Researcher: What surface does this minibinder cover on its target, the bacterial RNA polymerase subunit sigma-24?

Target: MIREFLKGNQSSFNRLVLKYQNKIFNLCYRMLGDQAEAEDVAQDVFVTLFRSVKTFRGDSLFSTWVFRITVNHCKNRLKYLTRRNYFRTQSLDQPLPTEEGEVTPDVEDDGETPEEILVTSEIQDLIQRKIGELDEEHRTAIVLRDIQGLSYQEIADILHLKEGTVKSRIHRARLELKEKLEREGKF

Starting binder: SELIKVLLKIMAKNNGTFRVKHKNKTYKAYPLINFDNELVILLFPDDDDDDDYDDDDYDDEEEEYEEVLKIAKEKVKELMEELLKQ

Predicted starting complex, target first:
């Protein structure tokens, strides 16, 4: 499969997309905190993979290369979003205190009640919001280690860091996230 | 889905978290669901003064983290099985 993908076979690319799509999307979502942005970035990642597959030299695991591309796209998108939001915030930024908001979701075909969906969304959104408040390097470490389940060595390869630096960064990242979650008091 | 129901049960009792004990340490677990319905658990030790791990012992810290993660996932599985009996 990967060998055929490296030769540019379209059918093999589709199988590779199926293998990685959930991992890439979840990484993007945890880094960006917004489903629509994560979908856009994930699409851009697959376009890049398709165009760049022949530049993969095999000096790392292919999964490492995929995640490296994904992390780079997320960081670039965060940079773009930060600049855009800064300019919008400068004009008139009031978080409109709608309970957003979709307090009444129109999901009725999955067997979950509206109350169950609302409560679960609120807690998941709160945790994701705290992940999004992390320093970017700490957020990247948490997402790769604790959400994606990658090893220290895989993360070191993805981030171009020494393994010792990865270990200490994960420790500090978990400490920062713990402090932010505990300050909510809701937990 | 079944995971959402487990999260609601955890929410009703413990505000969306639960605790796990391992080797006289207590950990707080924050369960999440990825968009492919994969369970993810964020774990943190409860004590704030845990200096048992110096810089040379990050591998030991991570080995213990992996053990506790397995226990936390089993606890979610137990809650799921309990819900299925109802």

Modeller: A broad, mostly helical one. The binder's first helix lies along the target's Glu112 to Ile123. Its strands and loops cover a hydrophobic patch around Ile127 and Leu181 and reach Asn26 and Arg30. Its acidic second helix faces the target's Arg145, Lys167 and Arg174. All structures here are models, so every effect on binding is a prediction, not a measurement.

Researcher: What happens with Ile4 to Met and Leu7 to Arg, in the binder's first helix?

Modeller: The variant scores about level with the start, which remains the working design. Ile4 rests against the target's Glu112 and Leu7 grazes Gln124, while neither replacement finds a lasting partner. The binder also shifts, suggesting some tolerance in its placement.

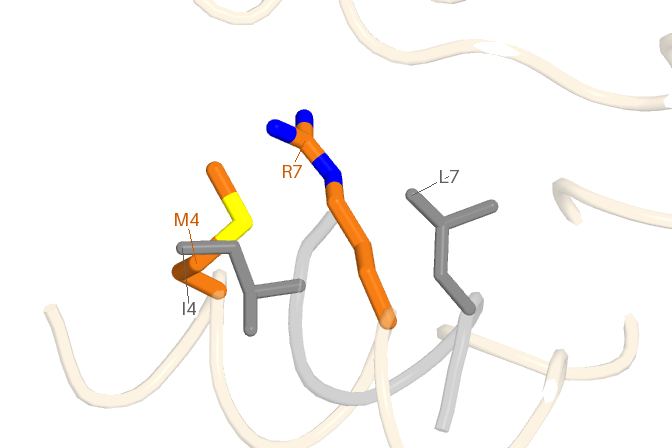
Ile4 to Met and Leu7 to Arg, with no target residue near enough to draw; close-ups show old side chains in gray, new ones in orange and target residues in blue. Throughout, dashed lines are the polar contacts of just the one model drawn; the text counts only contacts that most of the models share.

Researcher: And Asp59 to Tyr with Glu61 to Arg, in the second helix?

Modeller: Predicted binding is essentially unchanged, so neither is kept. Tyr59 lies against the target's Lys167 in place of a salt bridge, and Arg61 loses the hydrogen bond to His171. The binder's Tyr58 gains a hydrogen bond to the Lys167 backbone, which may compensate.

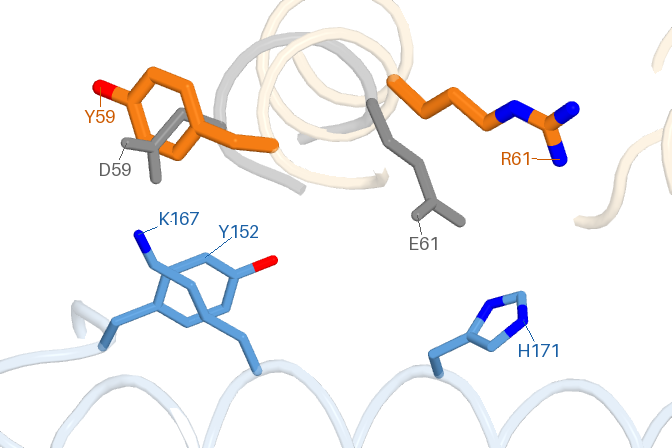
Asp59 to Tyr and Glu61 to Arg, with the target's Tyr152, Lys167 and His171.

Researcher: What about Tyr27 to Phe in the second strand and Asp55 to Glu in the second helix?

Modeller: This variant is predicted to bind better and becomes the working design. Neither residue at 27 engages the target. Asp55 has no stable partner either, but glutamate, one carbon longer, forms a salt bridge with the target's Lys167. That reach is the likely explanation, though the changes come together.

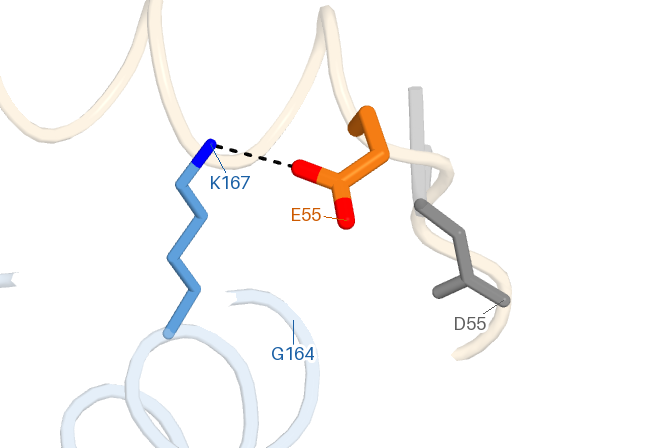
Asp55 to Glu, with the target's Gly164 and Lys167.

Researcher: How do Tyr30 to Leu, Tyr58 to His and Glu62 to Asp fare?

Modeller: They score below the working design. In the second strand, Tyr30 spans the target's Ile127, Leu181 and Phe187, whereas leucine keeps only Ile127. In the second helix, His58 gives up tyrosine's packing on Lys167, Ser168 and His171. The shorter Asp62 pairs with Lys167 instead of Arg145 and Arg174. Any of these losses could matter.

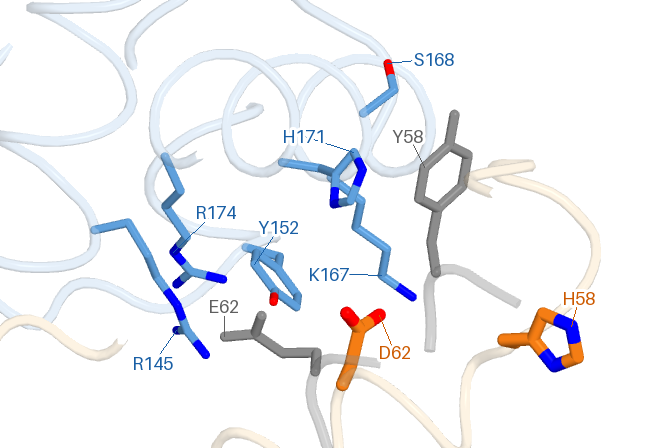
Glu62 to Asp and Tyr58 to His, with the target's Arg145, Lys167, His171 and Arg174.

Researcher: Lys5 to Arg in the first helix, with Ile33 to Leu in the second strand?

Modeller: The variant scores much the same and is set aside. Arg5 only brushes the target's Asp110, where lysine has no regular partner. Residue 33 hydrogen bonds to the target's Arg30 and Gln124 through its backbone, which leucine does just as isoleucine does.

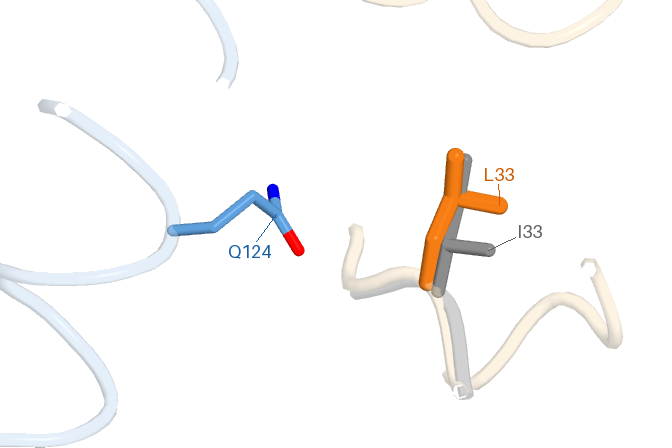
Ile33 to Leu, with the target's Gln124.

Researcher: What about Asn34 to Asp in the second strand, together with Glu62 to Asp?

Modeller: The pair is predicted to impair binding. Asp34 hydrogen bonds to the target's Asn26 instead of Arg30. Asp62 holds Arg145 and Tyr152 but not Arg174. Both variants with Asp62 lose that arginine, suggesting that length matters here as well as charge.

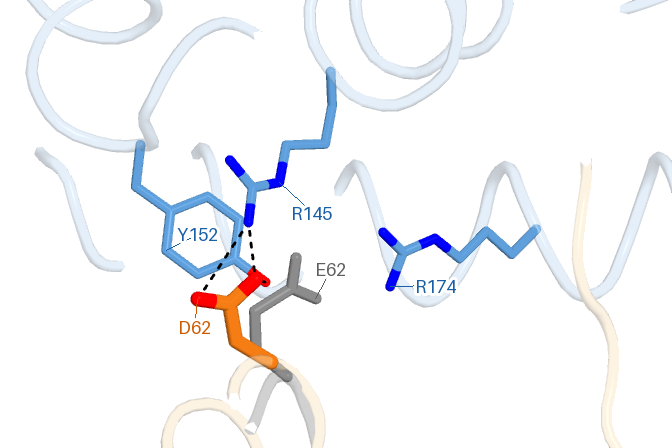
Glu62 to Asp, with the target's Arg145, Tyr152 and Arg174.

Researcher: And Asn14 to Leu in a loop, with Leu32 to Asp in the second strand?

Modeller: Predicted binding holds about steady, and neither is kept. Residue 14 has no consistent target contact either way. Asp32 still touches the target's Ile127 and adds a salt bridge to Arg30 and a hydrogen bond to Gln124. The binder's Pro31 loses its backbone bond to Gln124, however, so gains and losses may cancel.

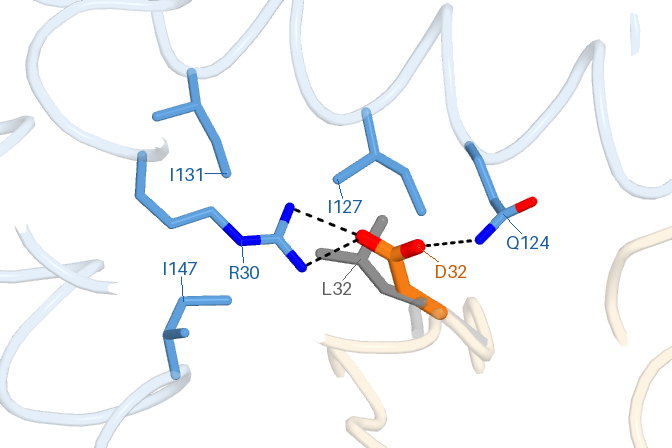
Leu32 to Asp, with the target's Arg30, Gln124 and Ile127.

Researcher: What do Ala12 to Arg in the first helix and Tyr65 to Ala in the second do?

Modeller: They are predicted to bind worse. Ala12 nestles against the target's Val119, while the bulky arginine merely skims Glu115. Tyr65 hydrogen bonds to Asp146 and lies against Arg174, and alanine's methyl group does neither. Either change could be responsible.

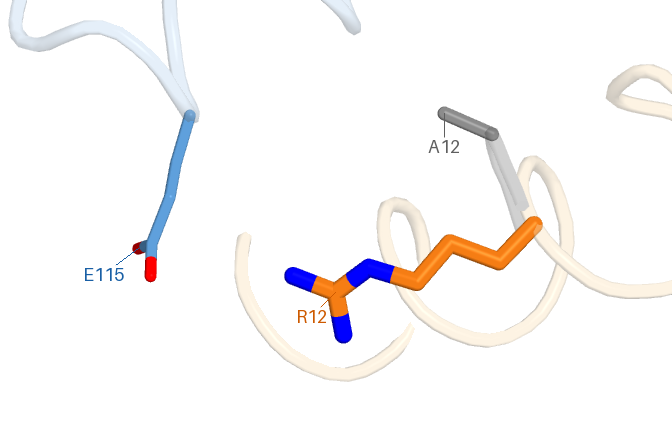
Ala12 to Arg, with the target's Glu115.

Researcher: How about Tyr30 to His, Pro31 to Ala and Leu42 to Val, all in the strands?

Modeller: That variant scores far below the working design. The smaller, more polar His30 keeps the target's Ile127 but loses Leu181 and Phe187. Ala31 preserves the backbone bond to Gln124, and Val42, like leucine, makes only glancing contacts. The binder's Asp48 and Glu55 also lose their salt bridges. Shrinking several side chains may loosen the hydrophobic fit, but none can be singled out.

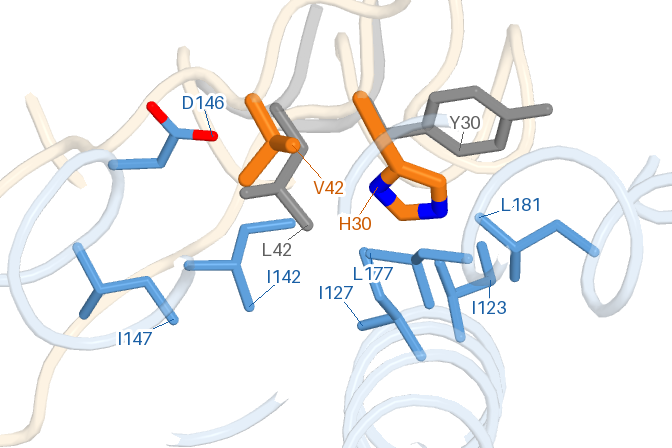
Tyr30 to His and Leu42 to Val, with the target's Ile127, Leu177 and Leu181.

Researcher: Phe35 to Leu in a loop, with Asp59 to Ala and Glu66 to Gln in the second helix?

Modeller: Together they are predicted to impair binding. Leu35 retains phenylalanine's contacts with the target's Phe25, Asn26 and Tyr29. Ala59 loses the salt bridge to Lys167, and Gln66 the one to Arg145. Removing negative charge opposite this basic surface seems the likelier cost.

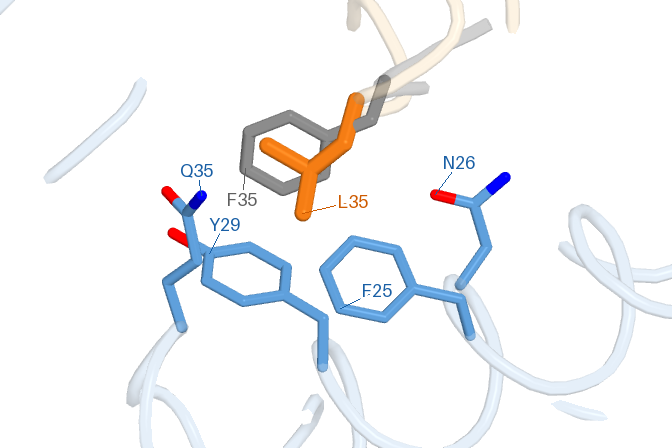
Phe35 to Leu, with the target's Phe25, Asn26 and Tyr29.

Researcher: What about Lys9 to Leu in the first helix, with Tyr30 to Phe and Glu61 to Asp?

Modeller: The combination scores below the working design. Leu9 cannot form lysine's salt bridge with the target's Glu112. Phe30 keeps Leu181 and Phe187 but leaves Ile127, and Asp61 loses His171. Since an earlier variant gives up that His171 bond without a net penalty, its loss is a doubtful explanation.

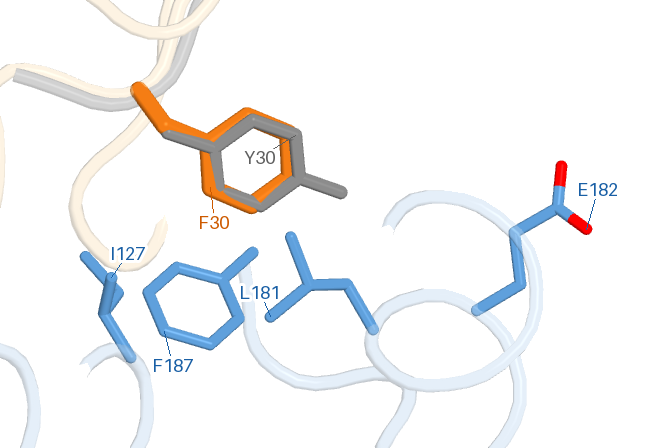
Tyr30 to Phe, with the target's Ile127, Leu181 and Phe187.

Researcher: And Val40 to Ser in the third strand, with Asp59 to Ser?

Modeller: This variant is predicted to bind worse. Ser40 stays against the target's Ile147 and adds a hydrogen bond to its backbone, but offers less nonpolar surface than valine. Ser59 hardly reaches Lys167, and the binder's Glu55 loses that lysine too. Position 59 may need either charge or, as with tyrosine, enough bulk to stay engaged.

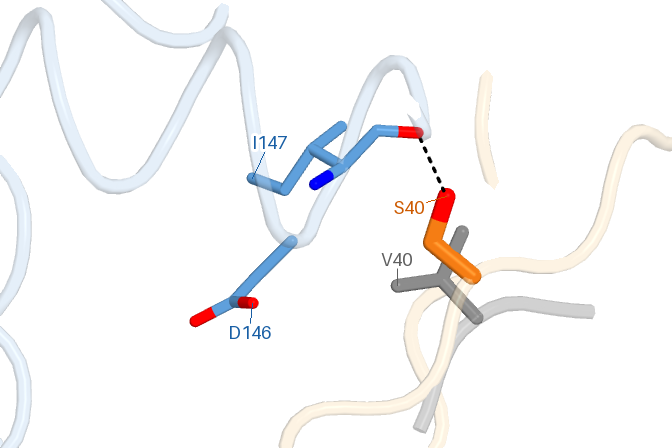
Val40 to Ser, with the target's Asp146 and Ile147.

Researcher: How do Phe44 to His in the third strand and Tyr53 to Gln in a loop compare?

Modeller: They score about even with the working design, which stays. Phe44 lies among the target's Arg174, Leu177, Lys178 and Leu181, while histidine contacts Lys178 and Glu182. Gln53 loses tyrosine's contact with His171. The binder's Met11 gains packing on Val119 and Ile123, but the contacts do not clearly explain the tolerance.

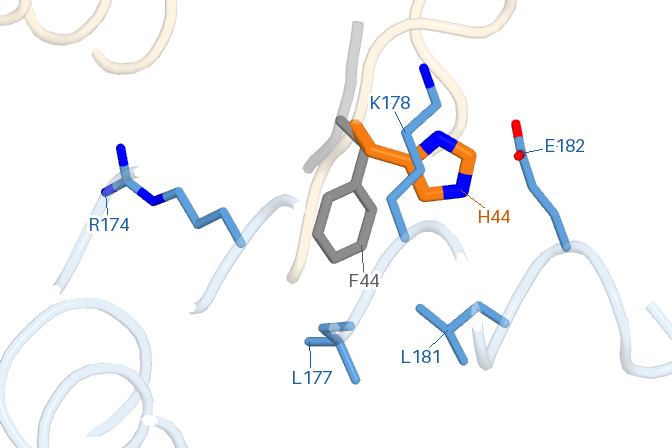
Phe44 to His, with the target's Leu177, Lys178, Leu181 and Glu182.

Researcher: Asn15 to Val in a loop, with Leu42 to Ile in the third strand?

Modeller: Those changes are predicted to impair binding. Val15 loses asparagine's light contacts around the target's Lys186, while Ile42 sits more firmly on Leu177 than leucine does. The cost may be indirect, since the binder's Tyr30 leaves Phe187 and its Tyr65 loses the hydrogen bond to Asp146.

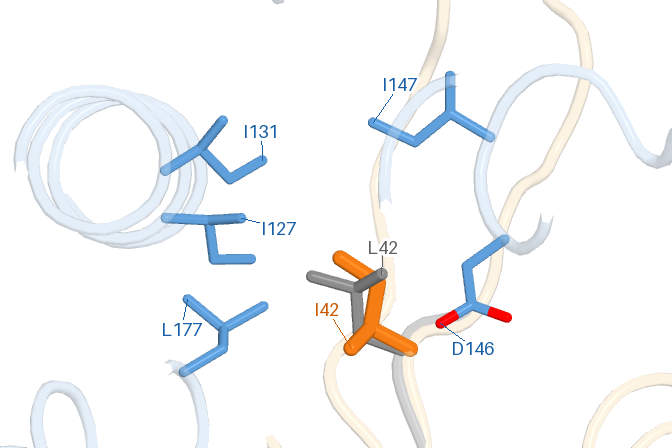
Leu42 to Ile, with the target's Ile127, Ile147 and Leu177.

Researcher: What happens with Lys9 to Ser and Asn34 to Trp?

Modeller: The variant scores below the working design. Ser9 loses the salt bridge to the target's Glu112. Trp34 spreads over Asn26, Ile147 and Gln148 but drops the hydrogen bond to Arg30, and the binder's Phe35 loses its backbone bond to Asn26. The added bulk apparently does not make up for the lost polar contacts.

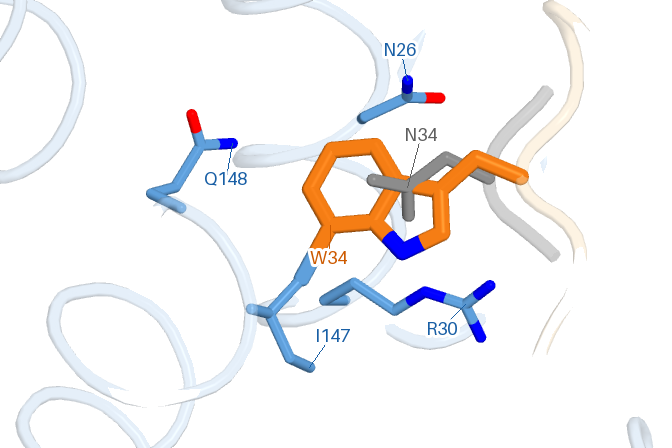
Asn34 to Trp, with the target's Asn26, Arg30, Ile147 and Gln148.

Researcher: And Leu8 to Arg in the first helix, with Pro31 to Leu and Leu32 to Asp?

Modeller: These are predicted to improve binding, and all are kept. Like leucine, Arg8 lies against the target's Thr120, and it trades contact with Gln124 for a salt bridge to Glu112. Leu31 grazes Ile123 and Ile127, giving up the backbone bond to Gln124. Asp32 pairs with Arg30 while still touching Ile127. Asp32 brings no net gain in its earlier pairing, so Arg8, Leu31 or the combination probably matters.

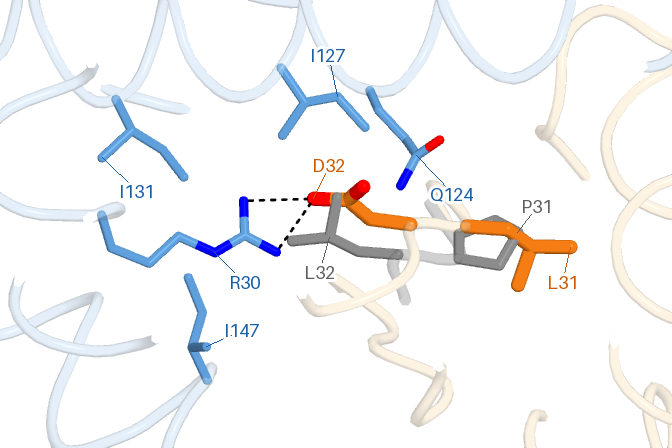
Leu32 to Asp and Pro31 to Leu, with the target's Arg30, Gln124 and Ile127.

Researcher: Which design is best overall?

Modeller: That one. It carries Arg8, Phe27, Leu31, Asp32 and Glu55, scores above the start and has a confidently predicted interface.

Final binder: SELIKVLRKIMAKNNGTFRVKHKNKTFKAYLDINFDNELVILLFPDDDDDDDYDEDDYDDEEEEYEEVLKIAKEKVKELMEELLKQ

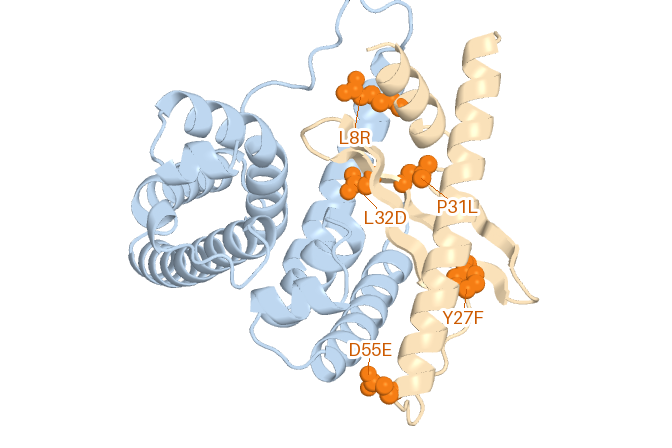
The whole final complex, with the target in pale blue, the binder in pale orange and side chains that differ from the start as orange spheres.

Researcher: So what does this target want from a binder?

Modeller: The predictions favor matched charges around a hydrophobic center, though the changes come in groups, so each preference is an inference. The second helix should be acidic, with Glu55 and Asp59 facing the target's Lys167, Glu62 reaching Arg145 and Arg174, and Glu66 meeting Arg145. The first helix should offer positive side chains, such as Arg8 and Lys9, to the region around the target's Glu112.

In between, the models favor the binder's Tyr30 over the target's Leu181 and Phe187, a nonpolar Val40 against Ile147, and Tyr58 and Tyr65 along the basic surface. The binder's Asn34 and Asp32 supply polar partners for the target's Arg30. Its positions 33 and 44 appear more forgiving.

The predictions argue against shortening Glu62, stripping acids from the second helix, removing the charge at 9, shrinking those tyrosines, replacing Leu42 with valine or isoleucine, and putting bulky residues at 12 or 34.